Biochemist: A lone tyrosine sits among many acidic side chains at this site on the target, a KaiB domain-containing protein.

The target sequence is: MDCSAIYKFRLYVAGDAPNSMQALENLQTLCDAHLAQHYEIEVVDVFREQMRALEDGVFMTPTLLKLEPPAVRRIVGSLKQTEDVLLALGLPPR

The starting binder, a nanobody, is: EVQLLESGGGEVQPGGSLRLSCAASGFTFSDYHMSWYRQAPGKQREWVSTITSSGTTYYAESVKGRFTISRDNAKNTLYLQMSSLRAEDTAVYYCARGQRPGSSPYTIRGPAVWGQGTLVTVKP

This is the structural model for those sequences.
């Protein structure tokens, strides 16, 4: 069945910080353009979920984890380098 | 049902001003961050500005100092005051509902909630 073939992301944010909000908007725009309905983004606020951030080794925000499909990848920052983000997602630049 | 209805677009001369409005319904407006995006012909939609539920404002560098986002929670209305308009500001402007602060974690699946857009044309 193809219903299990989705990209799963976790984005750690610091409340309403501008870089965090920009990272989320950039990620969602990219996912909508390249992944259609085949993605989930879990947004985790480090001010509310400190133990999760420690467990994932997150010391800076925003931090994006690509969790599925393998392999797991980490991108720190506001996702301003669109081509780098596309490469980490396994998508062609465009 | 969630609805976002933009208005206030039109034609202006370079250096002119317009005020866009976005009427929101179907959700608790004051709980959400709200944003403006725009899409010029042949280009991808780009972020313009965000105002948080608490009223903090953020701007794309291309519009900083020229555009002012605001909200009136009593009227469920989002505004964008545009000034010093340039030809490059010609686009369809969209109102978008952002995230709800105080929720963590939460999961996003699929596209953001958008309005239908209002056209701004800056004449050459």
């Amino acid at each position: 069945m193809d219903c299990s073939a989705i990209y799963k992301f976790r984005l750690y944010v610091a409340g309403d910080a501008p870089n965090s909000m920009q990272a989320l908007e950039n990620l969602q725009t990219l996912c909508d353009a390249h992944l259609a309905q085949h993605y989930e983004i879990e947004v985790v606020d480090v001010f509310r979920e400190q133990m999760r951030a420690l467990e994932d080794g997150v010391f800076m925000t925003p931090t994006l984890l690509k969790l599925e499909p393998p392999a797991v990848r980490r991108i720190v920052g506001s996702l301003k380098q669109t081509e780098d983000v596309l490469l980490a997602l396994g998508l062609p630049p465009r | 049902e969630v609805q976002l209805l933009e208005s206030g677009g039109g034609e202006v001369q370079p250096g002119g001003s317009l005020r866009l409005s976005c009427a929101a319904s179907g959700f608790t407006f004051s709980d959400y961050h709200m944003s403006w995006y725009r899409q010029a012909p042949g280009k991808q939609r780009e972020w313009v500005s965000t105002i948080t539920s608490s009223g903090t404002t953020y701007y794309a560098e291309s519009v900083k100092g020229r555009f002012t986002i605001s909200r009136d929670n009593a009227k469920n209305t989002l505004y964008l005051q545009m000034s010093s308009l340039r030809a490059e500001d010609t686009a369809v402007y969209y109102c978008a509902r952002g995230q709800r602060p105080g929720s963590s974690p939460y999961t996003i699946r699929g596209p953001a909630v958008w309005g239908q857009g209002t056209l701004v044309t800056v004449k050459p």

Numbering runs sequentially along each chain, with no antibody scheme.

Structural biologist: The structures, and whether a mutation helps or harms binding, are computed rather than measured.

Biochemist: With glutamate in place of the binder's Pro105, in CDR3, does binding go down?

Structural biologist: Yes, predicted binding goes down. Neither this variant nor the start can be placed reliably on the target, so contacts cannot explain why.

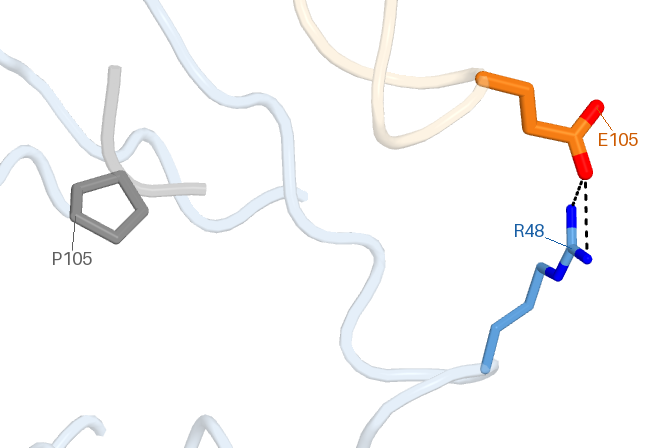
Glutamate (orange) in place of Pro105 (gray), overlaid, with target Arg48 in blue. Dashes in these pictures mark polar contacts in a single prediction; the text follows the consensus of the predictions, so the two can differ.

Biochemist: Is arginine in place of Tyr106, with tyrosine in place of Gly110, a gain or a loss?

Structural biologist: A predicted loss. The binding arrangement remains uncertain, and the effects of these CDR3 mutations cannot be separated.

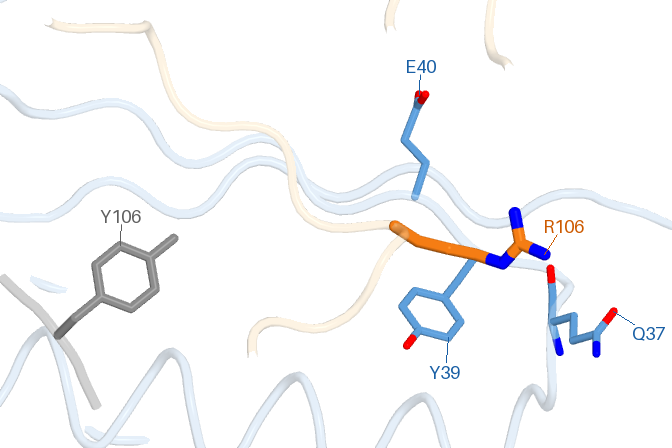
Arginine in place of Tyr106, overlaid, with target Gln37, Tyr39 and Glu40.

Biochemist: Does aspartate in place of Gly110 make a stronger binder than the start?

Structural biologist: No, a weaker one by prediction, again without trustworthy contacts to interpret. The start remains the current lead.

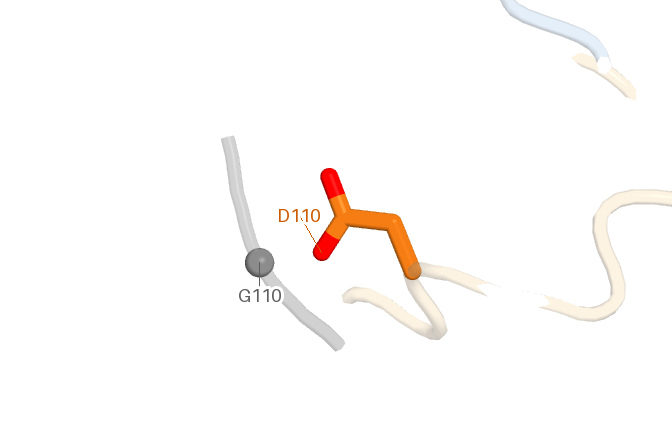
Aspartate in place of Gly110, overlaid, with no target residue near enough to draw.

Biochemist: Do tryptophan in place of Thr52, in CDR2, and aspartate in place of Ser104, in CDR3, reduce binding?

Structural biologist: No, they increase predicted binding, and a well-defined complex appears. Trp52 rests against target Glu25, on a helix. Asp104 hydrogen-bonds to the backbone of target Asp45 and lies against that residue and Arg48, though close to the like charge of Glu49. The broad indole ring may supply useful packing, but this trial isolates neither mutation. Both carry forward.

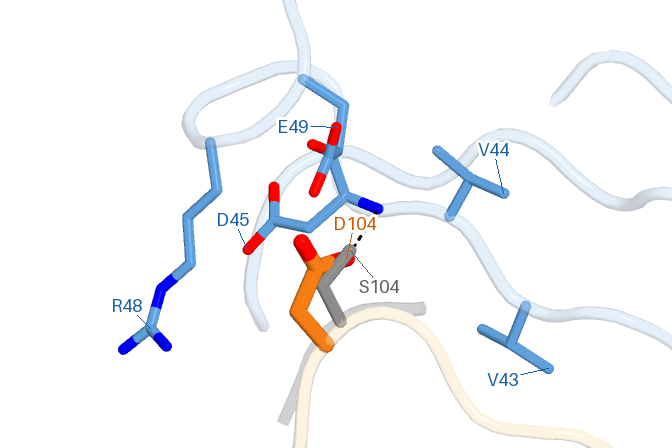
Aspartate in place of Ser104, with target Asp45, Arg48 and Glu49.

Biochemist: With glycine in place of Gln99, in CDR3, does it bind more tightly than the current lead?

Structural biologist: No, modelled binding is weaker. Neither residue keeps a consistent target contact, so the cause may be indirect, perhaps a floppier loop.

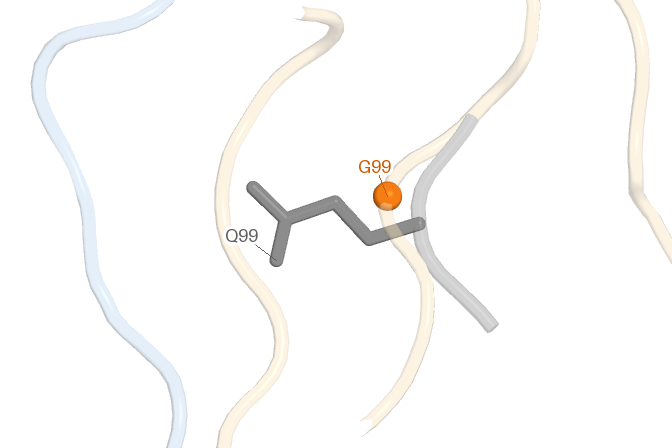
Glycine in place of Gln99, overlaid, with no target residue near enough to draw.

Biochemist: After lysine in place of Trp52 and leucine in place of Tyr58, both in CDR2, does binding fall?

Structural biologist: Yes, predicted binding falls sharply, and the complex becomes uncertain. Trp52 had covered target Glu25, while Tyr58 hydrogen-bonded to target Gln22 and Glu25 and leaned on Thr29. Lysine lacks the flat ring, and leucine cannot make those bonds.

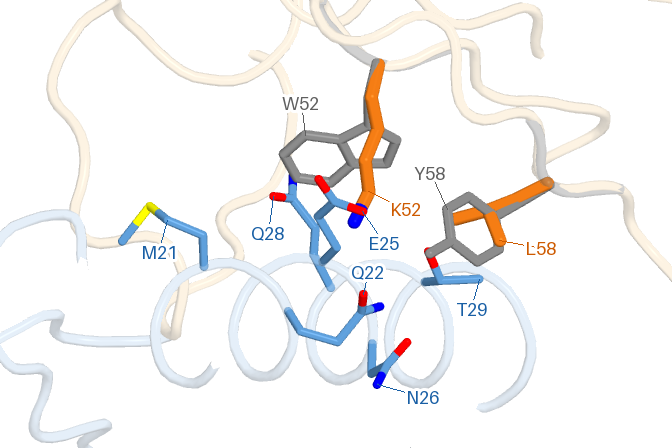
Lysine in place of Trp52 and leucine in place of Tyr58, overlaid, with target Gln22, Glu25 and Thr29.

Biochemist: Is aspartate in place of His33, in CDR1, a gain or a loss?

Structural biologist: A large predicted loss. His33 hydrogen-bonds to target Gln28, whereas the variant finds no reliable placement. Aspartate is shorter and probably unwelcome beside a helix bearing the target's acidic Glu25 and Asp32.

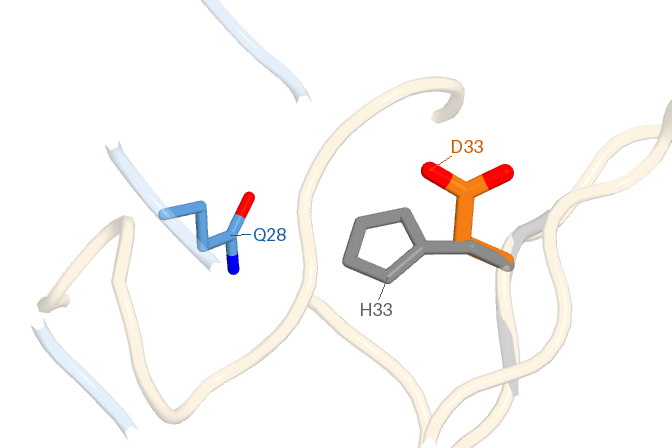
Aspartate in place of His33, overlaid, with target Gln28.

Biochemist: Do histidine in place of Trp52 and asparagine in place of Tyr58 make a stronger binder?

Structural biologist: No, a far weaker one by prediction, with no dependable arrangement. Both can hydrogen-bond, but may be too small to reach target Glu25 and Thr29 as the larger rings do.

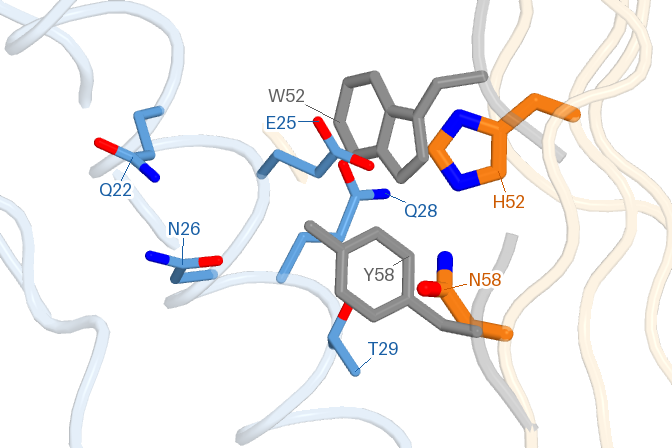
Histidine in place of Trp52 and asparagine in place of Tyr58, with target Gln22, Glu25 and Thr29.

Biochemist: Do threonine in place of Trp52 and valine in place of Ile108 reduce binding?

Structural biologist: Yes, computed binding drops greatly, and the placement becomes doubtful. Ile108, in CDR3, nestles against target Leu24 and Gln28 and pairs backbones with Ile41; Trp52 covers target Glu25. Both mutations remove packing surface, so either could be responsible.

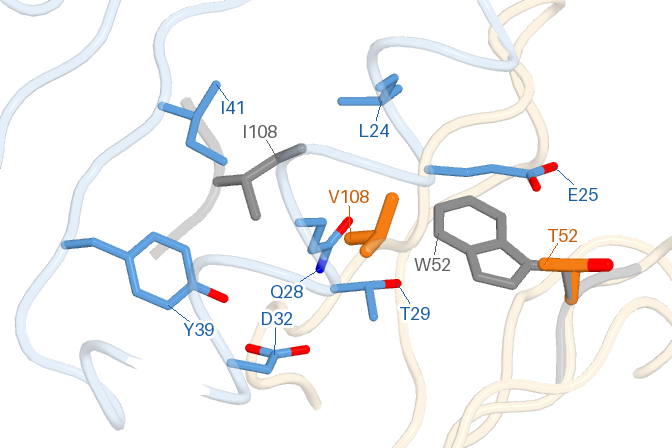
Threonine in place of Trp52 and valine in place of Ile108, overlaid, with target Leu24, Glu25, Gln28 and Ile41.

Biochemist: With phenylalanine in place of Tyr58, does it bind more tightly?

Structural biologist: No, predicted binding is far weaker, with no settled complex. Only the hydroxyl is removed, suggesting that its hydrogen bonds to target Gln22 and Glu25 matter and the ring alone is insufficient.

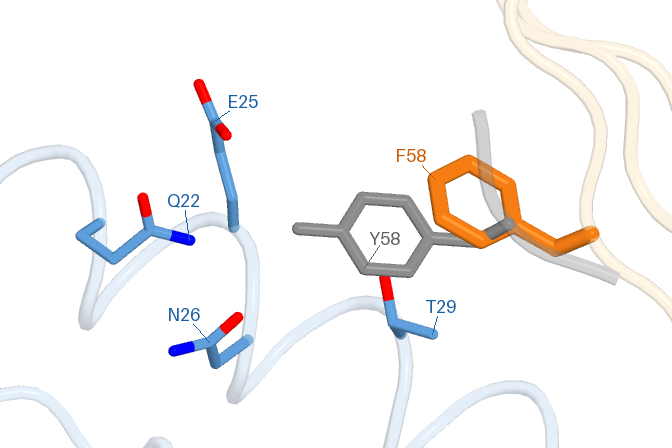
Phenylalanine in place of Tyr58, with target Gln22, Glu25, Asn26 and Thr29.

Biochemist: With phenylalanine in place of Tyr58 plus asparagine in place of Tyr106, does binding go down?

Structural biologist: Yes, steeply in the predictions, leaving no credible placement. Tyr106 had packed against target Val43 and paired with its backbone. Losing the Tyr58 hydroxyl is already very costly, so asparagine's share is unclear.

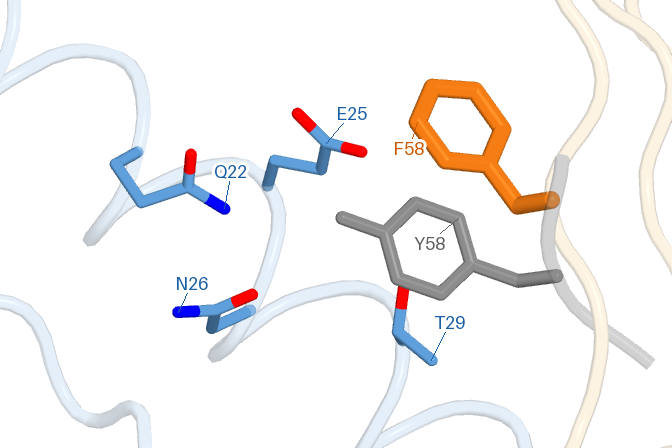
Phenylalanine in place of Tyr58, with target Gln22, Glu25, Asn26 and Thr29.

Biochemist: Is asparagine in place of Asp104 a gain or a loss?

Structural biologist: A predicted gain, and it joins the current lead. Asparagine keeps the hydrogen bond to target Asp45 and the packing against Asp45 and Arg48, while its neutral amide probably relieves repulsion from Glu49. Binder Pro105 also gains contact with target Glu42 and Glu49, though binder Ile108 leaves target Gln28.

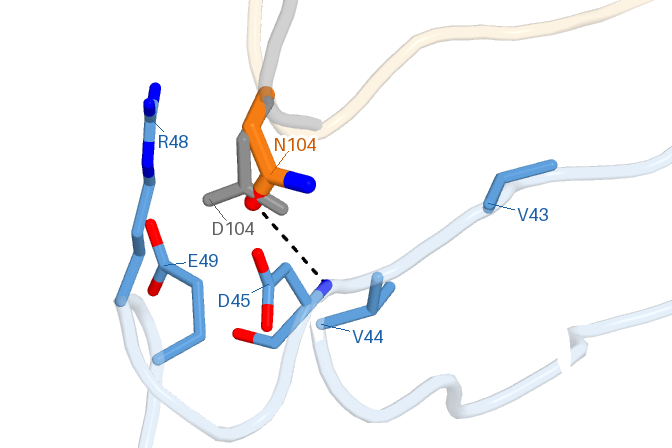
Asparagine in place of Asp104, with target Asp45, Arg48 and Glu49.

Biochemist: Does glycine in place of Gln99 make this lead a stronger binder?

Structural biologist: No, weaker by prediction. Glycine grazes target Gln28, where glutamine had no lasting contact. Binder Ile108 regains that same residue, but binder Pro105 loses target Glu42, suggesting a shifted loop.

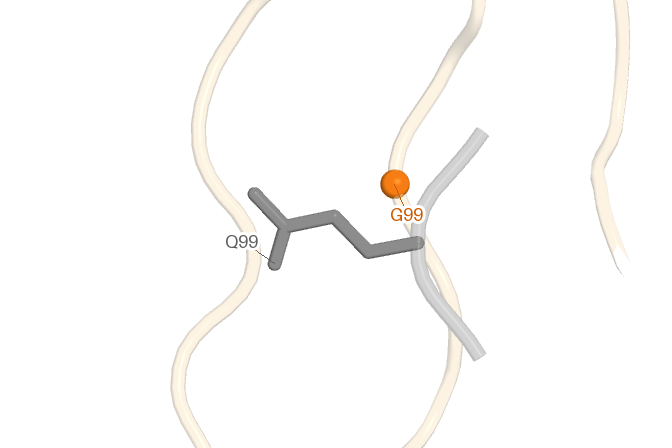
Glycine in place of Gln99, with no target residue near enough to draw.

Biochemist: Does aspartate in place of His33 reduce binding here?

Structural biologist: Yes, predicted binding drops greatly. Histidine's hydrogen bond to target Gln28 again gives way to an uncertain complex.

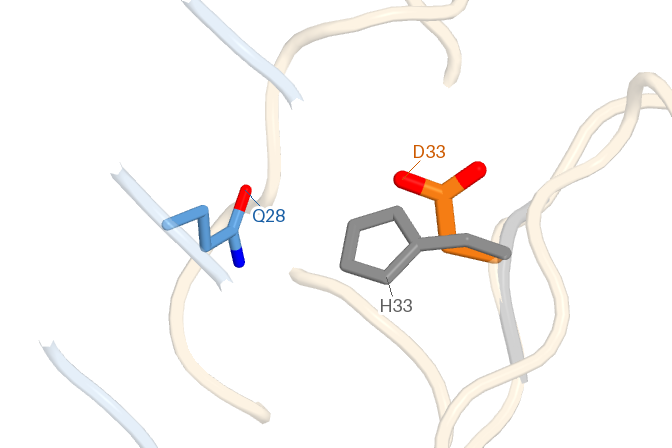
Aspartate in place of His33, overlaid, with target Gln28.

Biochemist: With serine in place of Asn104 and threonine in place of Arg109, both in CDR3, does it bind more tightly?

Structural biologist: Yes, it is predicted to, and both carry forward. Serine, the starting residue, keeps asparagine's contacts with target Asp45 and Arg48. Thr109 still lies against target Glu40 but gives up arginine's salt bridge, and binder Pro105 loses target Val44. These contacts do not explain the gain, and neither mutation can take sole credit.

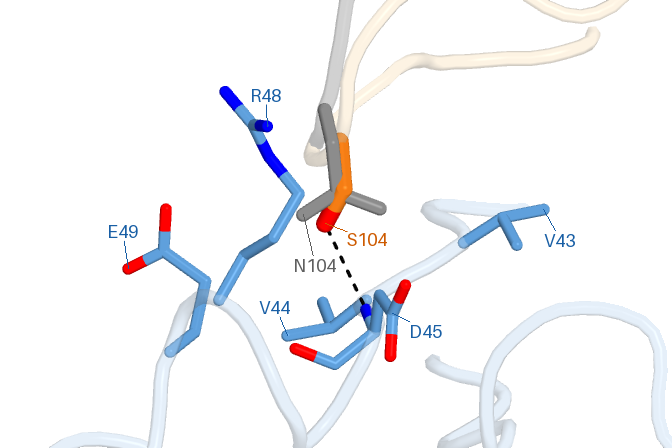
Serine in place of Asn104, with target Val44, Asp45 and Arg48.

Biochemist: With glycine in place of Gln99 now, does binding go down?

Structural biologist: Yes, computed binding goes down. Glycine again brushes target Gln28 while binder Pro105 loses target Glu42. Glutamine may support the loop's shape without itself holding the target.

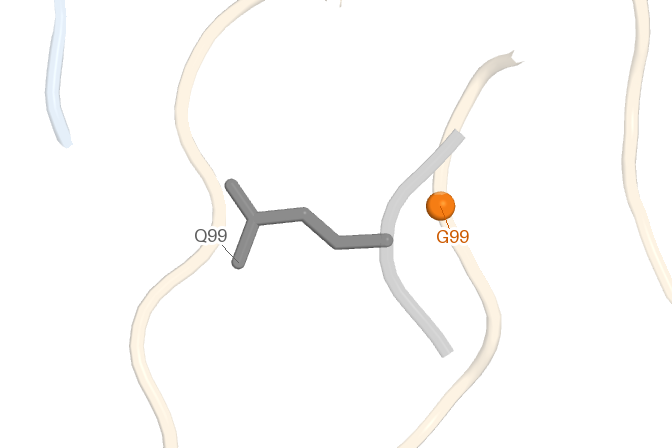
Glycine in place of Gln99, with no target residue near enough to draw.

Biochemist: Is aspartate in place of His33 a gain or a loss on this lead?

Structural biologist: A large predicted loss, with no reliable placement. The CDR3 changes apparently cannot compensate for replacing the partner of target Gln28 with an acid.

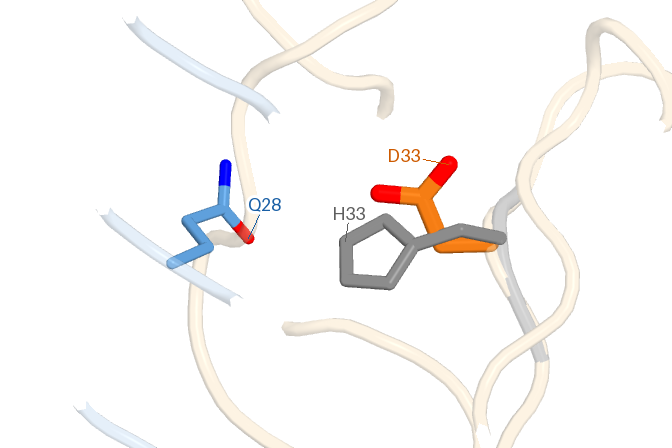
Aspartate in place of His33, overlaid, with target Gln28.

Biochemist: Does arginine in place of Tyr58 make a stronger binder than the current lead?

Structural biologist: Yes, stronger by prediction, and it is kept. In this background tyrosine hydrogen-bonds to target Glu25 and Asn26 and rests on Thr29. Arginine retains the Asn26 and Thr29 contacts, while binder Thr56 gains packing against target Glu25. Like tyrosine, arginine offers reach and a hydrogen-bonding tip. Its charge may also suit the acidic helix, although no salt bridge appears.

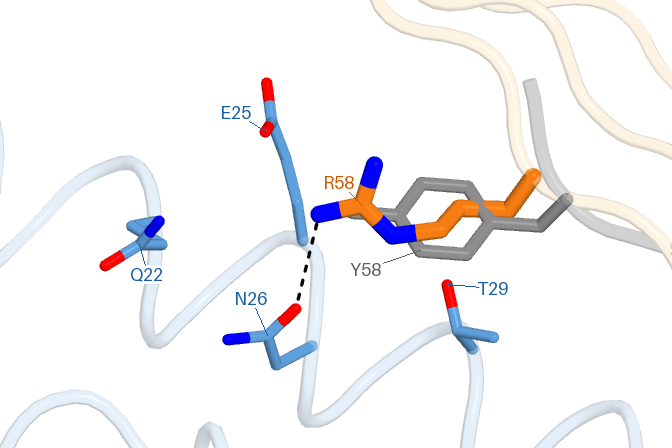
Arginine in place of Tyr58, with target Glu25, Asn26 and Thr29.

Biochemist: Do serine in place of Thr56, in CDR2, and isoleucine in place of Pro111, in CDR3, reduce binding?

Structural biologist: Yes, predicted binding falls greatly, and the complex loses definition. Thr56 had hydrogen-bonded to and packed against target Glu25, while Pro111 made a backbone hydrogen bond to target Gln37. Losing threonine's methyl, proline's rigidity or both could be the cause.

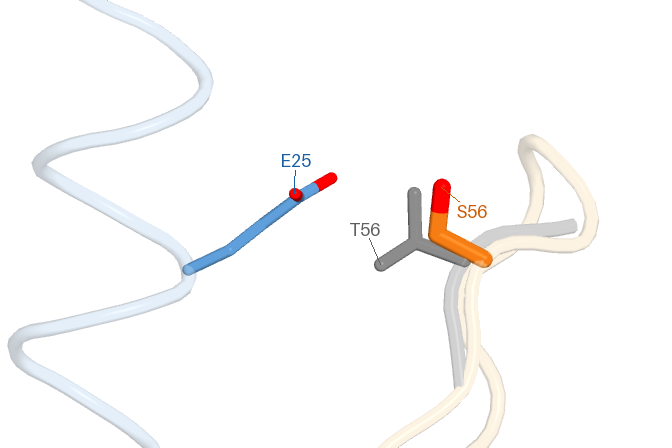
Serine in place of Thr56, overlaid, with target Glu25.

Biochemist: Which design is best overall?

Structural biologist: The one carrying Trp52, Arg58 and Thr109, which is predicted to bind far better than the start, with a confidently modelled interface.

Its sequence is: EVQLLESGGGEVQPGGSLRLSCAASGFTFSDYHMSWYRQAPGKQREWVSTIWSSGTTRYAESVKGRFTISRDNAKNTLYLQMSSLRAEDTAVYYCARGQRPGSSPYTITGPAVWGQGTLVTVKP

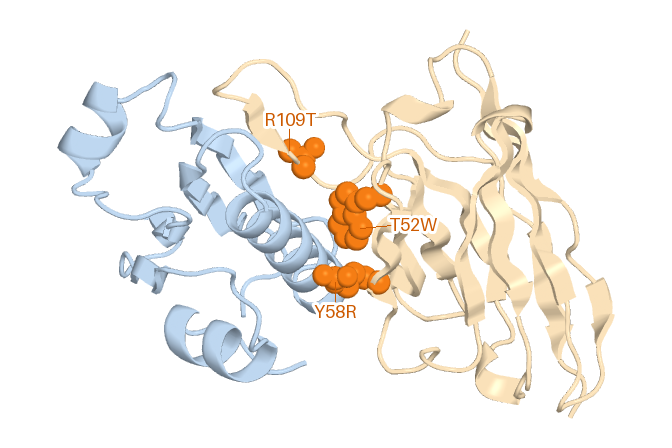
The final complex, with the target pale blue, the binder pale orange and side chains that differ from the start as orange spheres.

Biochemist: What does this target want from a binder?

Structural biologist: Along the target's helix, the predictions favor broad rings and hydrogen bonds. Binder His33 bonds to target Gln28, binder Trp52 covers target Glu25 and Gln28, and binder Ser54 and Thr56 bond to that same glutamate. Position 58 seems to need a long side chain with a hydrogen-bond donor at its tip, arginine ahead of tyrosine. The binder's framework Trp47, never varied, lies across target Thr29, Asp32 and Ala33.

Along the target's strand, binder Tyr106 and Ile108 pair backbones with target Val43 and Ile41 and add hydrophobic packing. Small, neutral, polar residues are favored at binder position 104, and position 109 can do without its salt bridge.

The predictions disfavor acids at binder positions 33, 104, 105 and 110, glycine at 99 and phenylalanine at 58. Shrinking Trp52, Thr56 or Ile108, or replacing Tyr106 or Pro111, also looks risky, though that evidence comes only from paired mutations.